# Shaping a minibinder against DNA polymerase III subunit epsilon

The target is the epsilon subunit of DNA polymerase III from Streptomyces, or possibly one domain of it.

Target sequence: MAWHQELMVGFDLETTGTDPREARIVTAAVIEVRDGQVLGRREWLADPGVEIPADAVAVHGISTARATAEGHPADRVADSLADVLTTYWKTGVPVVAYNAAFDLTLLSAELHRYGLPSLRERLGGLDPAPVVDPYTIDRWADRYRRGKRNLEAVCAEYGVALDSAHDAGADALAAARLACAIAVRHPKVAALGPAELHLRQIEWYAAWAADFQSFLRRKGEADAVVDATWPVREFTAATP

The binder is a helical protein of 75 residues.

Starting sequence: SEERIKELINEAFEILDEWKEEKESYKAARSAWLSGSFSRSFASDILQAIMNLAASPDVYDEVKDNIDQLIELLK

Folding the sequences together gives this model.
């Protein structure tokens, strides 16, 4: 049976910024989806413990005042979200996230920040898997298509409705539906099982990273390093 | 061919215009292209400027195929 016709969970974060090693969770959503239909929904609002910059508020609509007044403690949100995701992974349910390395690295940084068990520790030493990342898959499957590859643009390309861009629930649902639409359009993607698709995305991302690193070096950045790790980026003391 | 090289350069500038990165250097490179006379040496200089303007992964992803084809054609 094709993986996109079975249970999956869409996952998305709205955050305080664009650096996944420093940004904080503001909202999160996990949406159970089968055949494009919502079976369940979990949503979180966190008090990030820092001011939410005006440009982030402009994107997702959650003010610092609201997050402080209504949000749950950030460590408890991160802990709860990690438990939910790892429970799905333990049963073989794919987690779908658009540009997954951003969200999973950010969650991993939050867990580390609060001294909580990592995703890997919760999984008994196994890596978080399977992950389905429509961004990585679309870039590989339709390499030559012109245009931006943000969620809104790719949803439009595949005819997937996105009702409230930058709302975690809407974005998580759209990511899951987009994964299905990509599999329908691209039989080579649909033919892979979830575990194999996960391994192929690791390879596809690493190949892209190596190519971009080679380009940066060719244009004059002789020491350029592009992090080839997916779906969780490396946590090192020296990040470029 | 000269026409293919011009086509690829024009497409690359259209892509770069959508991203609007480094607006002053973009304007300088495009102005130089529009005002210059074609030669392979001139096109190579413009290609280098295009490569320098593709500074982020998202911009590079979109313009990569133009750059690769231009490198091959201008050997």
């Amino acid at each position: 049976m094709a993986w996109h016709q079975e249970l999956m969970v869409g996952f998305d974060l709205e955050t305080t910024g664009t650096d996944p090693r420093e940004a904080r969770i503001v909202t999160a959503a996990v949406i159970e989806v089968r055949d494009g239909q919502v079976l369940g929904r979990r949503e979180w609002l966190a008090d990030p413990g820092v001011e939410i910059p005006a440009d982030a508020v402009a994107v997702h609509g959650i003010s610092t005042a609201r997050a402080t007044a209504e949000g749950h403690p950030a460590d408890r949100v991160a802990d709860s979200l990690a438990d939910v995701l790892t429970t799905y992974w333990k049963t073989g349910v794919p987690v779908v996230a658009y540009n997954a390395a951003f969200d999973l690295t950010l969650l991993s940084a939050e867990l580390h920040r609060y001294g909580l068990p990592s995703l890997r520790e919760r999984l008994g030493g196994l890596d978080p898997a399977p992950v389905v990342d429509p961004y990585t898959i679309d870039r590989w499957a339709d390499r030559y298509r012109r245009g931006k590859r943000n969620l809104e643009a790719v949803c439009a390309e595949y005819g997937v409705a996105l009702d409230s861009a930058h709302d975690a629930g809407a974005d998580a649902l759209a990511a899951a539906r987009l994964a299905c639409a990509i599999a329908v359009r691209h039989p080579k993607v649909a033919a892979l099982g979830p575990a194999e698709l996960h391994l192929r995305q690791i390879e596809w991302y690493a190949a892209w990273a190596a190519d971009f690193q080679s380009f940066l070096r060719r244009k004059g950045e002789a020491d350029a390093v592009v992090d080839a790790t997916w779906p969780v980026r490396e946590f090192t003391a020296a990040t470029p | 061919s000269e026409e293919r090289i011009k086509e690829l350069i024009n497409e690359a500038f259209e892509i770069l215009d959508e991203w609007k990165e480094e607006k002053e250097s973009y304007k300088a490179a495009r102005s130089a292209w529009l005002s210059g006379s074609f030669s392979r040496s001139f096109a190579s200089d413009i290609l280098q400027a295009i490569m320098n303007l593709a500074a982020s992964p998202d911009v590079y992803d979109e313009v990569k195929d133009n750059i690769d084809q231009l490198i091959e054609l201008l050997k």

The target site includes a helical face bearing Trp208, Asp211, Phe212, Phe215, Arg218 and Lys219. Nearby lie Tyr135, Arg139 and a basic loop containing Arg143, Tyr144, Arg146, Gly147 and Lys148. Throughout, residues numbered above 75 are the target's, and the others are the binder's.

Every structure and outcome here comes from computation, and nothing has been measured.

## Step 1: A54Y

Problem: The binder's Ala54, in helix 3, rests against the target's Phe215. What happens when it becomes tyrosine?

Solution: The mutation is predicted to weaken binding greatly and is dropped. The variant cannot be placed reliably on the target, perhaps because the ring has no room.

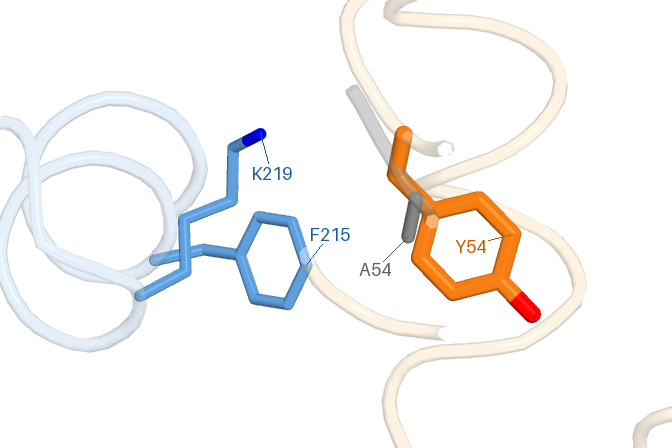
A54Y near Phe215 and Lys219, with the old side chain gray, the new one orange and target residues blue. Here and below, any dashes link polar atoms that lie close in one sampled model; a bond that most other predictions lack is treated as absent in the text.

## Step 2: S56E and I71E

Problem: Ser56, in a binder loop, grazes Phe212, while Ile71 in helix 4 just reaches Arg218. What does glutamate at both positions do?

Solution: Predicted affinity increases sharply, making this the best design so far. Glu56 still only grazes Phe212, but Glu71 forms a salt bridge with Arg218. The binder's Gln48, Asn52 and Ala55 also engage Lys219, while Ala54 leaves Phe215. The new charge pair is a plausible cause, though neither mutation is tested alone.

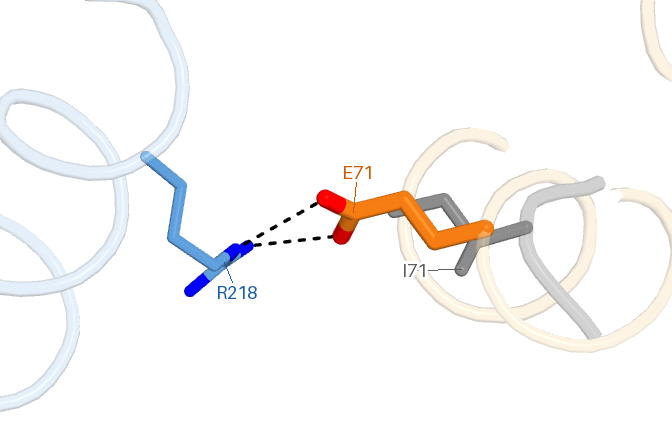
I71E beside the target's Arg218.

## Step 3: N52Y and E71K

Problem: Asn52 now lies against Lys219, and Glu71 pairs with Arg218. How do tyrosine and lysine fare in their places?

Solution: The pair is far inferior by the score and is discarded. No dependable pose emerges. Lys71 may repel Arg218, or Tyr52 may crowd Lys219, but the effects cannot be separated.

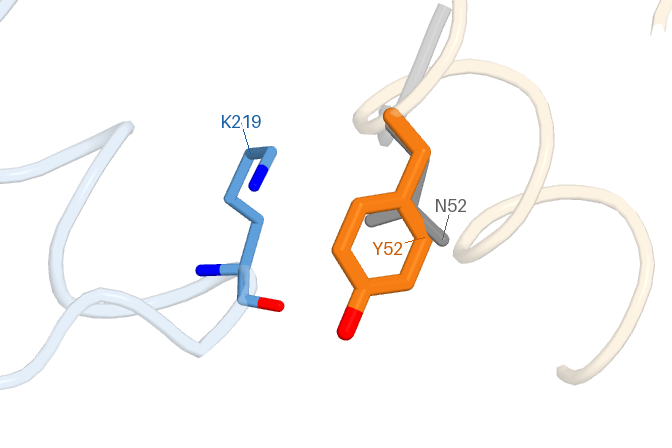
N52Y near the target's Lys219, with the variant superimposed on the earlier design's pose.

## Step 4: D68Q

Problem: Asp68 in helix 4 also forms a salt bridge with Arg218. What if neutral glutamine replaces it?

Solution: Predicted affinity is essentially unchanged, so Asp68 stays. Gln68 hydrogen-bonds to Asp211 instead, which may offset the lost bridge.

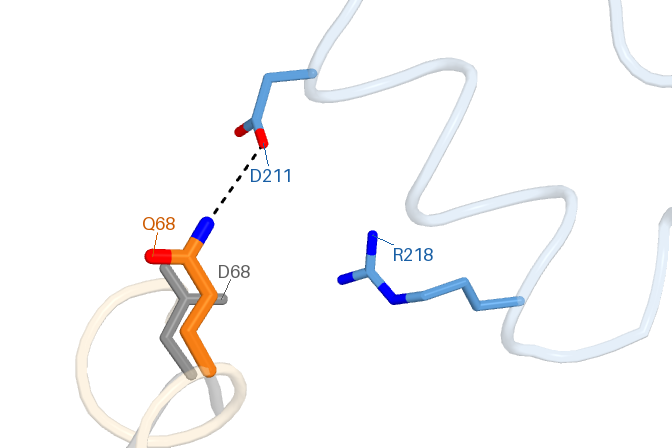
D68Q with the target's Asp211 and Arg218.

## Step 5: D61E and N66L

Problem: In helix 4, Asp61 pairs with Arg139 and both touches and hydrogen-bonds to Trp208, while Asn66 brushes Arg146. What follows from a longer acid and a leucine?

Solution: Together they are predicted to destabilize the complex, and neither is kept. Glu61 retains the hydrogen bond but meets Arg139 without a salt bridge, and Leu66 has no lasting target contact. Aspartate's reach may fit better, although the leucine could share the blame.

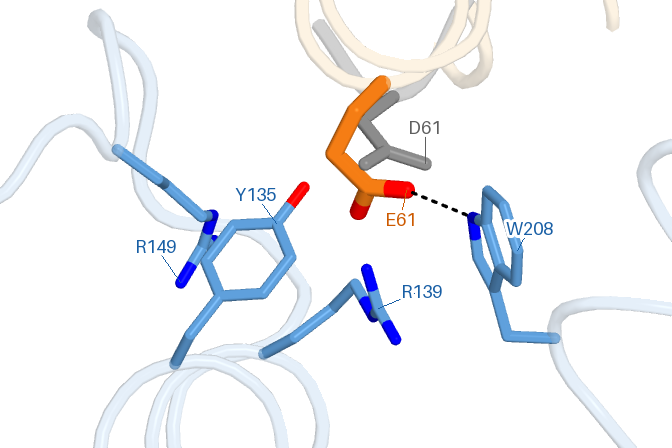
D61E among the target's Tyr135, Arg139, Arg149 and Trp208.

## Step 6: M51W

Problem: Met51 in helix 3 lies across Phe215 and Lys219. How does tryptophan compare?

Solution: Predicted affinity decreases steeply, so Met51 remains. Trp51 touches the same residues plus Arg218, but Gln48 loses its hydrogen bond to the Lys219 backbone. The rigid ring may disturb how the helix sits.

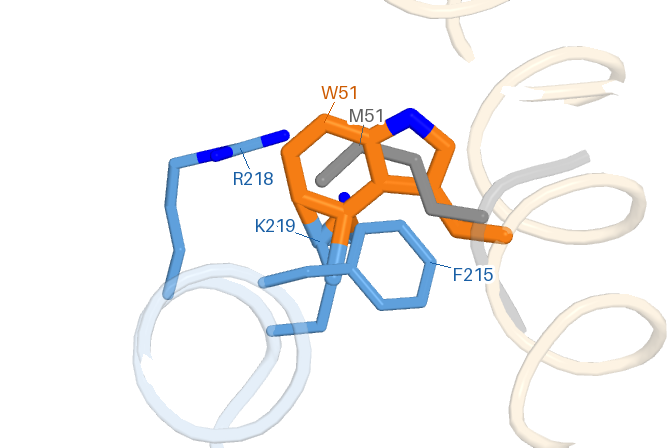
M51W with the target's Phe215, Arg218 and Lys219.

## Step 7: E62D

Problem: Glu62 in helix 4 sits against Gly147 and hydrogen-bonds to its backbone. Does shortening it by one carbon matter?

Solution: The mutation is predicted to strengthen binding and joins the best design so far. Asp62 makes the same contacts, so these do not explain the gain. A shorter side chain may give up less freedom on binding.

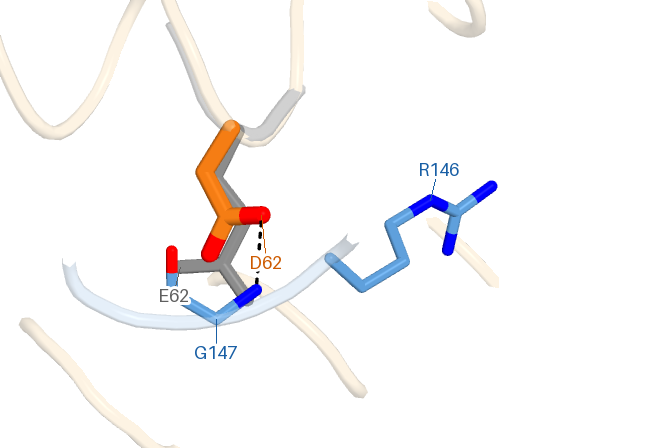
E62D beside the target's Arg146 and Gly147.

## Step 8: P57M and N66Q

Problem: Pro57, at the start of helix 4, nestles against Trp208 and Phe212, and Asn66 now hydrogen-bonds to Arg146. What do methionine and glutamine do here?

Solution: They are predicted to destabilize the complex severely and are dropped. Met57 finds no steady partner, and Gln66 scarcely reaches Arg146. Asp58 loses its hydrogen bond to Tyr135, and the packing of Asn52 on Lys219 and Asp61 on Trp208 disappears. Proline's compact ring probably suits the aromatic patch, though its role is not isolated.

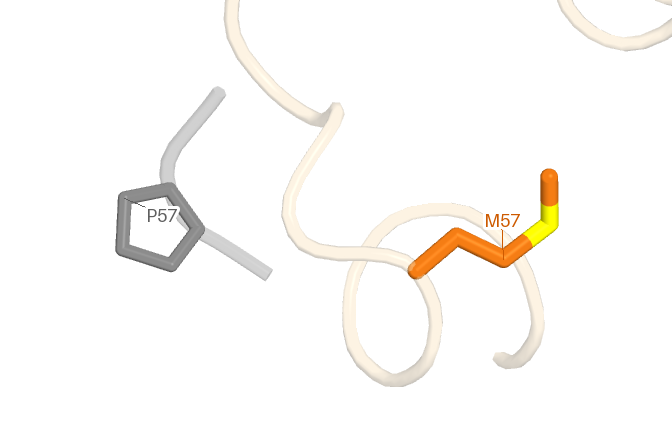
P57M with the old binder superimposed on the new pose and no target residue near enough to draw.

## Step 9: E56M and D62E

Problem: Glu56 skims Phe212, and Asp62 bonds to the Gly147 backbone. What comes of methionine at 56 with a return to glutamate at 62?

Solution: The variant is inferior by the score and is set aside. Met56 still only skims Phe212, and Glu62 touches Gly147 without the hydrogen bond, although Glu18 gains a backbone hydrogen bond with Lys148. Step 7 suggests that the longer acid explains at least part of the decline.

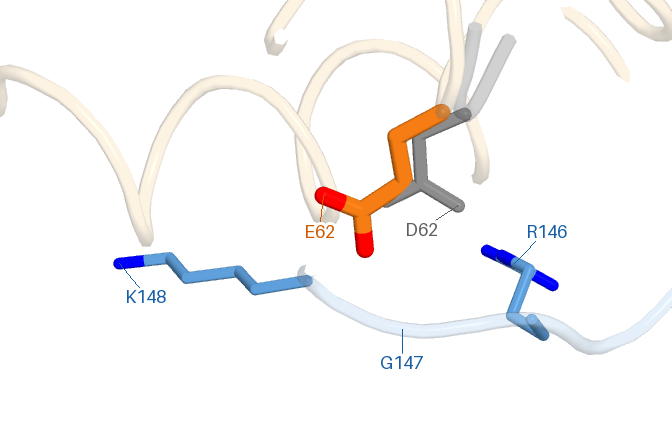
D62E near the target's Arg146, Gly147 and Lys148.

## Step 10: D65Y

Problem: Asp65 in helix 4 leans on the target's Tyr144. What is the effect of a tyrosine there?

Solution: Predicted affinity increases, and this becomes the best design so far. Tyr65 keeps the contact, and Lys64 joins it on Tyr144. Salt bridges form from Glu14 to Arg146 and from Asp61 to Arg143, while Asp58 and Asn66 lose their hydrogen bonds to Tyr135 and Arg146. An aromatic ring likely makes a better neighbor for Tyr144 than a carboxylate does.

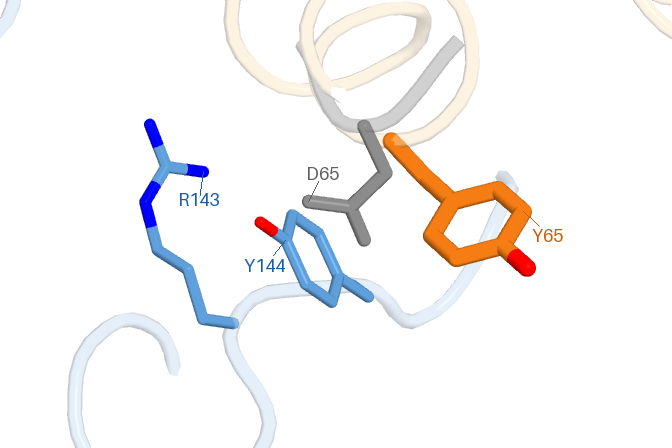
D65Y with the target's Arg143 and Tyr144.

## Step 11: M51K

Problem: Met51 now contacts Phe215, Arg218 and Lys219. How does lysine behave in this spot?

Solution: The designs are about level by the score, so Met51 stays. Lys51 still lies against Phe215 and Lys219, with its charge near the similarly charged Arg218. Set beside step 6, this suggests that a slim, flexible shape matters more here than neutrality.

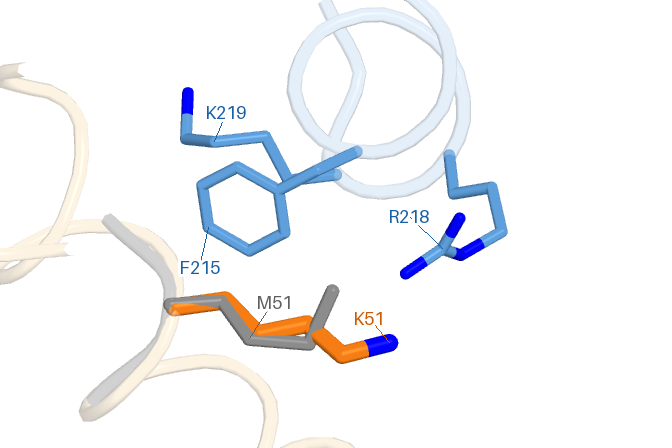
M51K among the target's Phe215, Arg218 and Lys219.

## Step 12: I67Y

Problem: Ile67 in helix 4 presses on Phe215. What does a tyrosine change?

Solution: Predicted binding hardly moves, and Ile67 is retained. Tyr67 keeps the contact and hydrogen-bonds to Arg218, against which Glu71 now also packs. The added bond may merely replace one with water.

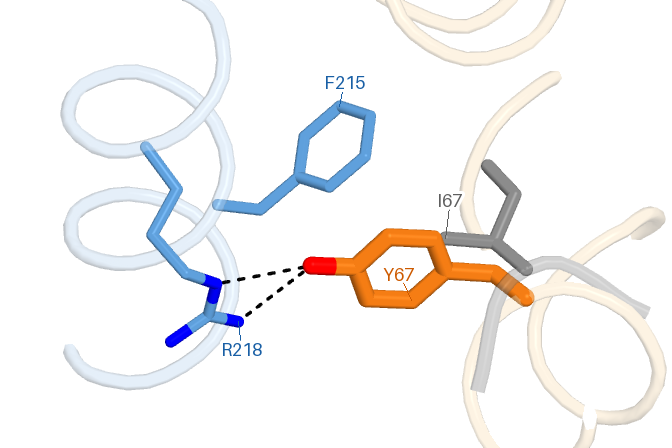
I67Y beside the target's Phe215 and Arg218.

## Step 13: R40E

Problem: Arg40 in helix 3 has no persistent contact with the target. Does reversing its charge have an effect?

Solution: Predicted affinity stays about the same, and the mutation is not kept. Glu40 also lacks a partner, which probably explains the indifference, even though the bridge from Glu14 to Arg146 disappears.

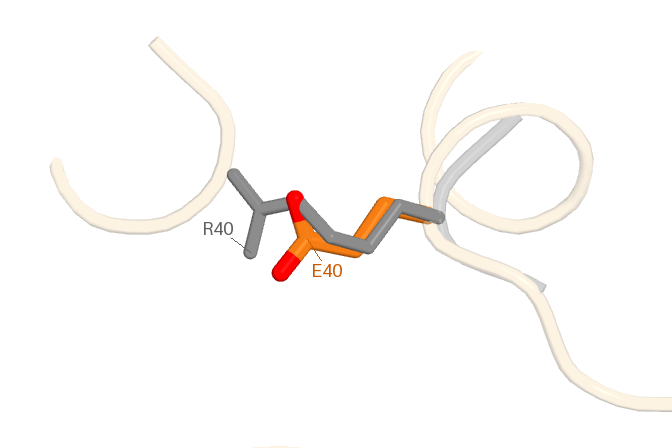
R40E, with no target residue close enough to show.

## Step 14: D62F

Problem: Asp62 touches Gly147 and bonds to its backbone. How does phenylalanine fare against this loop?

Solution: It is predicted to weaken binding greatly, so Asp62 stays. Phe62 rests on Gly147 and Lys148, but its ring cannot make the hydrogen bond. Asp68 also loses the hydrogen bond and packing it has by now with Tyr144, and Asn52 leaves Lys219. Both the missing bond and the added bulk probably contribute.

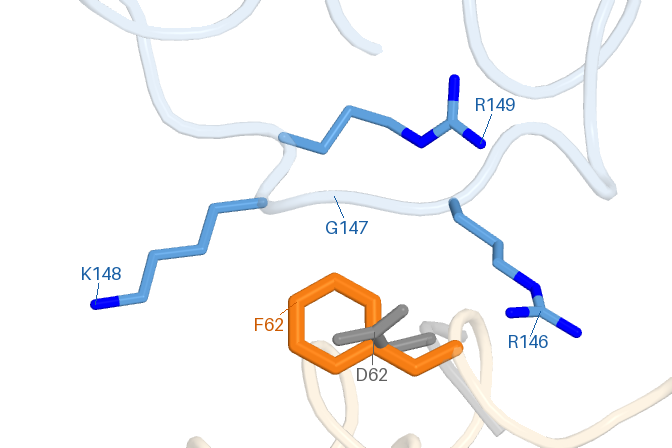
D62F with the target's Arg146, Gly147, Lys148 and Arg149.

## Step 15: I67L

Problem: Ile67 sits on Phe215. What if its isomer, leucine, takes over?

Solution: The complex is predicted to be about as stable, and Ile67 remains. Leu67 makes the same contact. With step 12, this suggests that several hydrophobic shapes serve here.

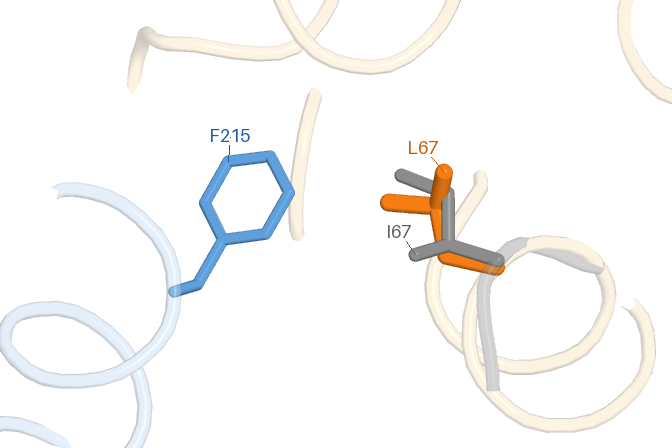
I67L next to the target's Phe215.

## Step 16: Y60L and K64W

Problem: In helix 4, Tyr60 hydrogen-bonds to Asp211 and lies against it, Phe212 and Phe215. Lys64 forms a salt bridge with Asp211 and touches Tyr144 and the like-charged Arg143. What happens with leucine and tryptophan?

Solution: Predicted affinity decreases sharply, and both mutations are dropped. Leu60 still meets the phenylalanines, and Trp64 contacts Arg143, Trp208 and Asp211, but neither bonds to Asp211. Asn52 and Asp68 lose their packing on Lys219 and Tyr144. Covering Asp211 without polar partners is a likely cost, though neither mutation can be singled out.

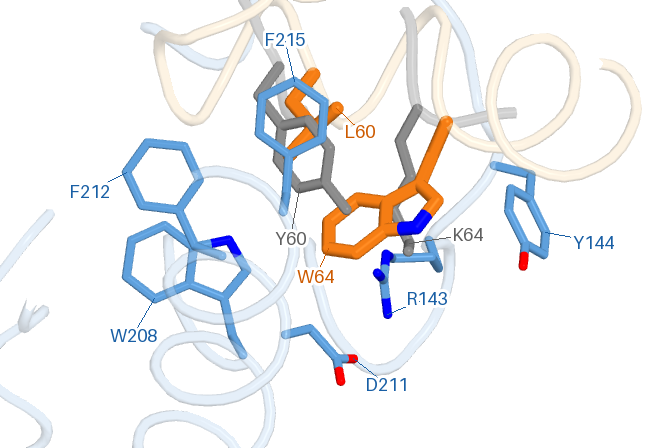
Y60L and K64W amid the target's Arg143, Tyr144, Trp208, Asp211, Phe212 and Phe215.

## Step 17: W19Y

Problem: Trp19 in helix 1 lies along Lys148. How does a smaller aromatic residue compare?

Solution: The two are comparable by the score, so Trp19 stays. Tyr19 preserves the contact, and Glu11 gains a salt bridge with Arg146. Either ring seems able to cover the lysine.

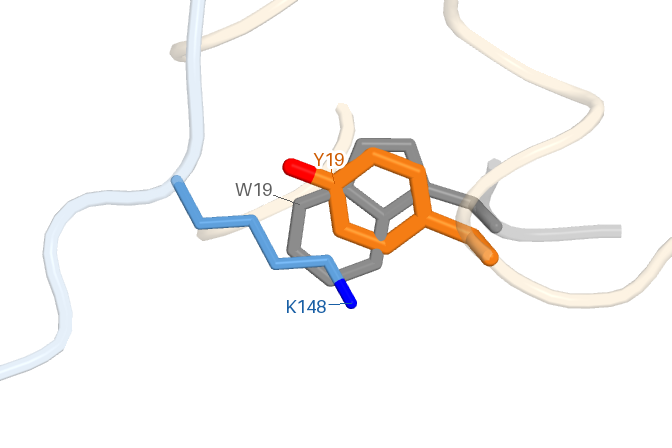
W19Y beside the target's Lys148.

## Step 18: D62Q

Problem: Asp62 holds the Gly147 backbone through a hydrogen bond. What does glutamine, polar but uncharged, do there?

Solution: It is predicted to weaken binding and is not adopted. Gln62 keeps the bond but leans on Arg146 instead of Gly147. Asp61 packs against Arg139 and Arg143 yet loses its bridge to Arg139. Asp58 regains its bond to Tyr135, while Asp68 loses its bond to Tyr144 and Asn52 leaves Lys219. Across the variants at 62, a short acid appears to suit this basic loop best.

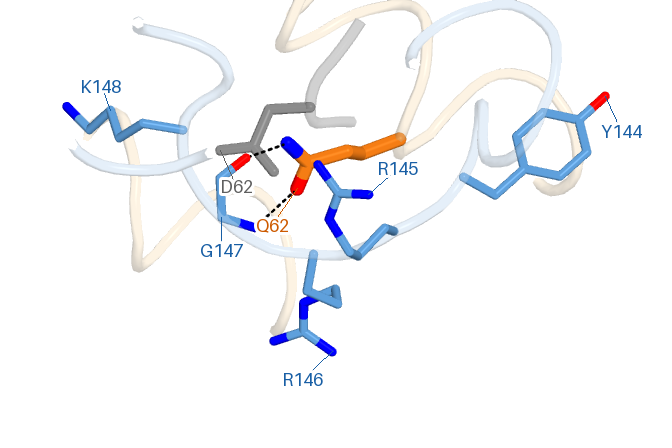
D62Q along the target's loop from Tyr144 to Lys148.

## What the target wants

The best design overall is that of step 10. It carries S56E, E62D, D65Y and I71E, is far superior to the start by the score, and has a confidently predicted interface.

Final sequence: SEERIKELINEAFEILDEWKEEKESYKAARSAWLSGSFSRSFASDILQAIMNLAAEPDVYDDVKYNIDQLEELLK

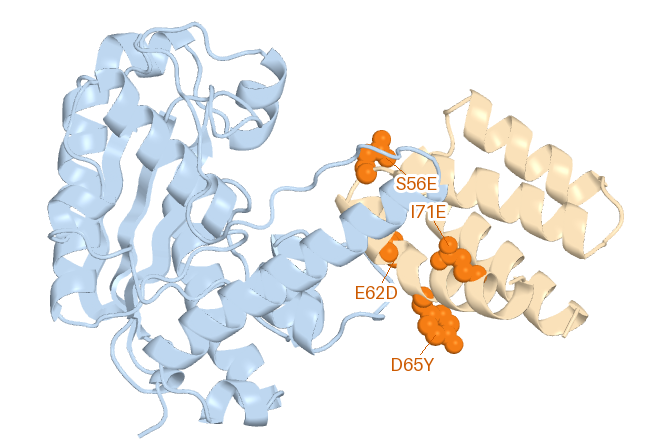
The final complex, with the target pale blue, the binder pale orange and side chains that differ from the start as orange spheres.

The predictions favor an interface carried mainly by binder helix 4, with acids facing the target's basic regions: Asp61 at Arg139 and Arg143, Asp62 at the Gly147 backbone, and Glu71 at Arg218. They also favor rings against the target's aromatics, with Pro57 on Trp208 and Phe212, Tyr60 on Phe212 and Phe215, and Tyr65 on Tyr144. Tyr60 and Lys64 supply polar partners for Asp211. Among these positions the evidence is cleanest at 62 and 65, since the others change only in pairs.

There is more latitude at binder position 67, which accepts isoleucine, leucine or tyrosine, at 19, which accepts tryptophan or tyrosine, and at 51, which accepts flexible methionine or lysine. The predictions disfavor bulky aromatics at 51, 54 and 62, and longer polar side chains at 62. Less certainly, they also disfavor a ring at 52, a positive charge at 71, replacing Pro57, and leaving Asp211 without its polar partners.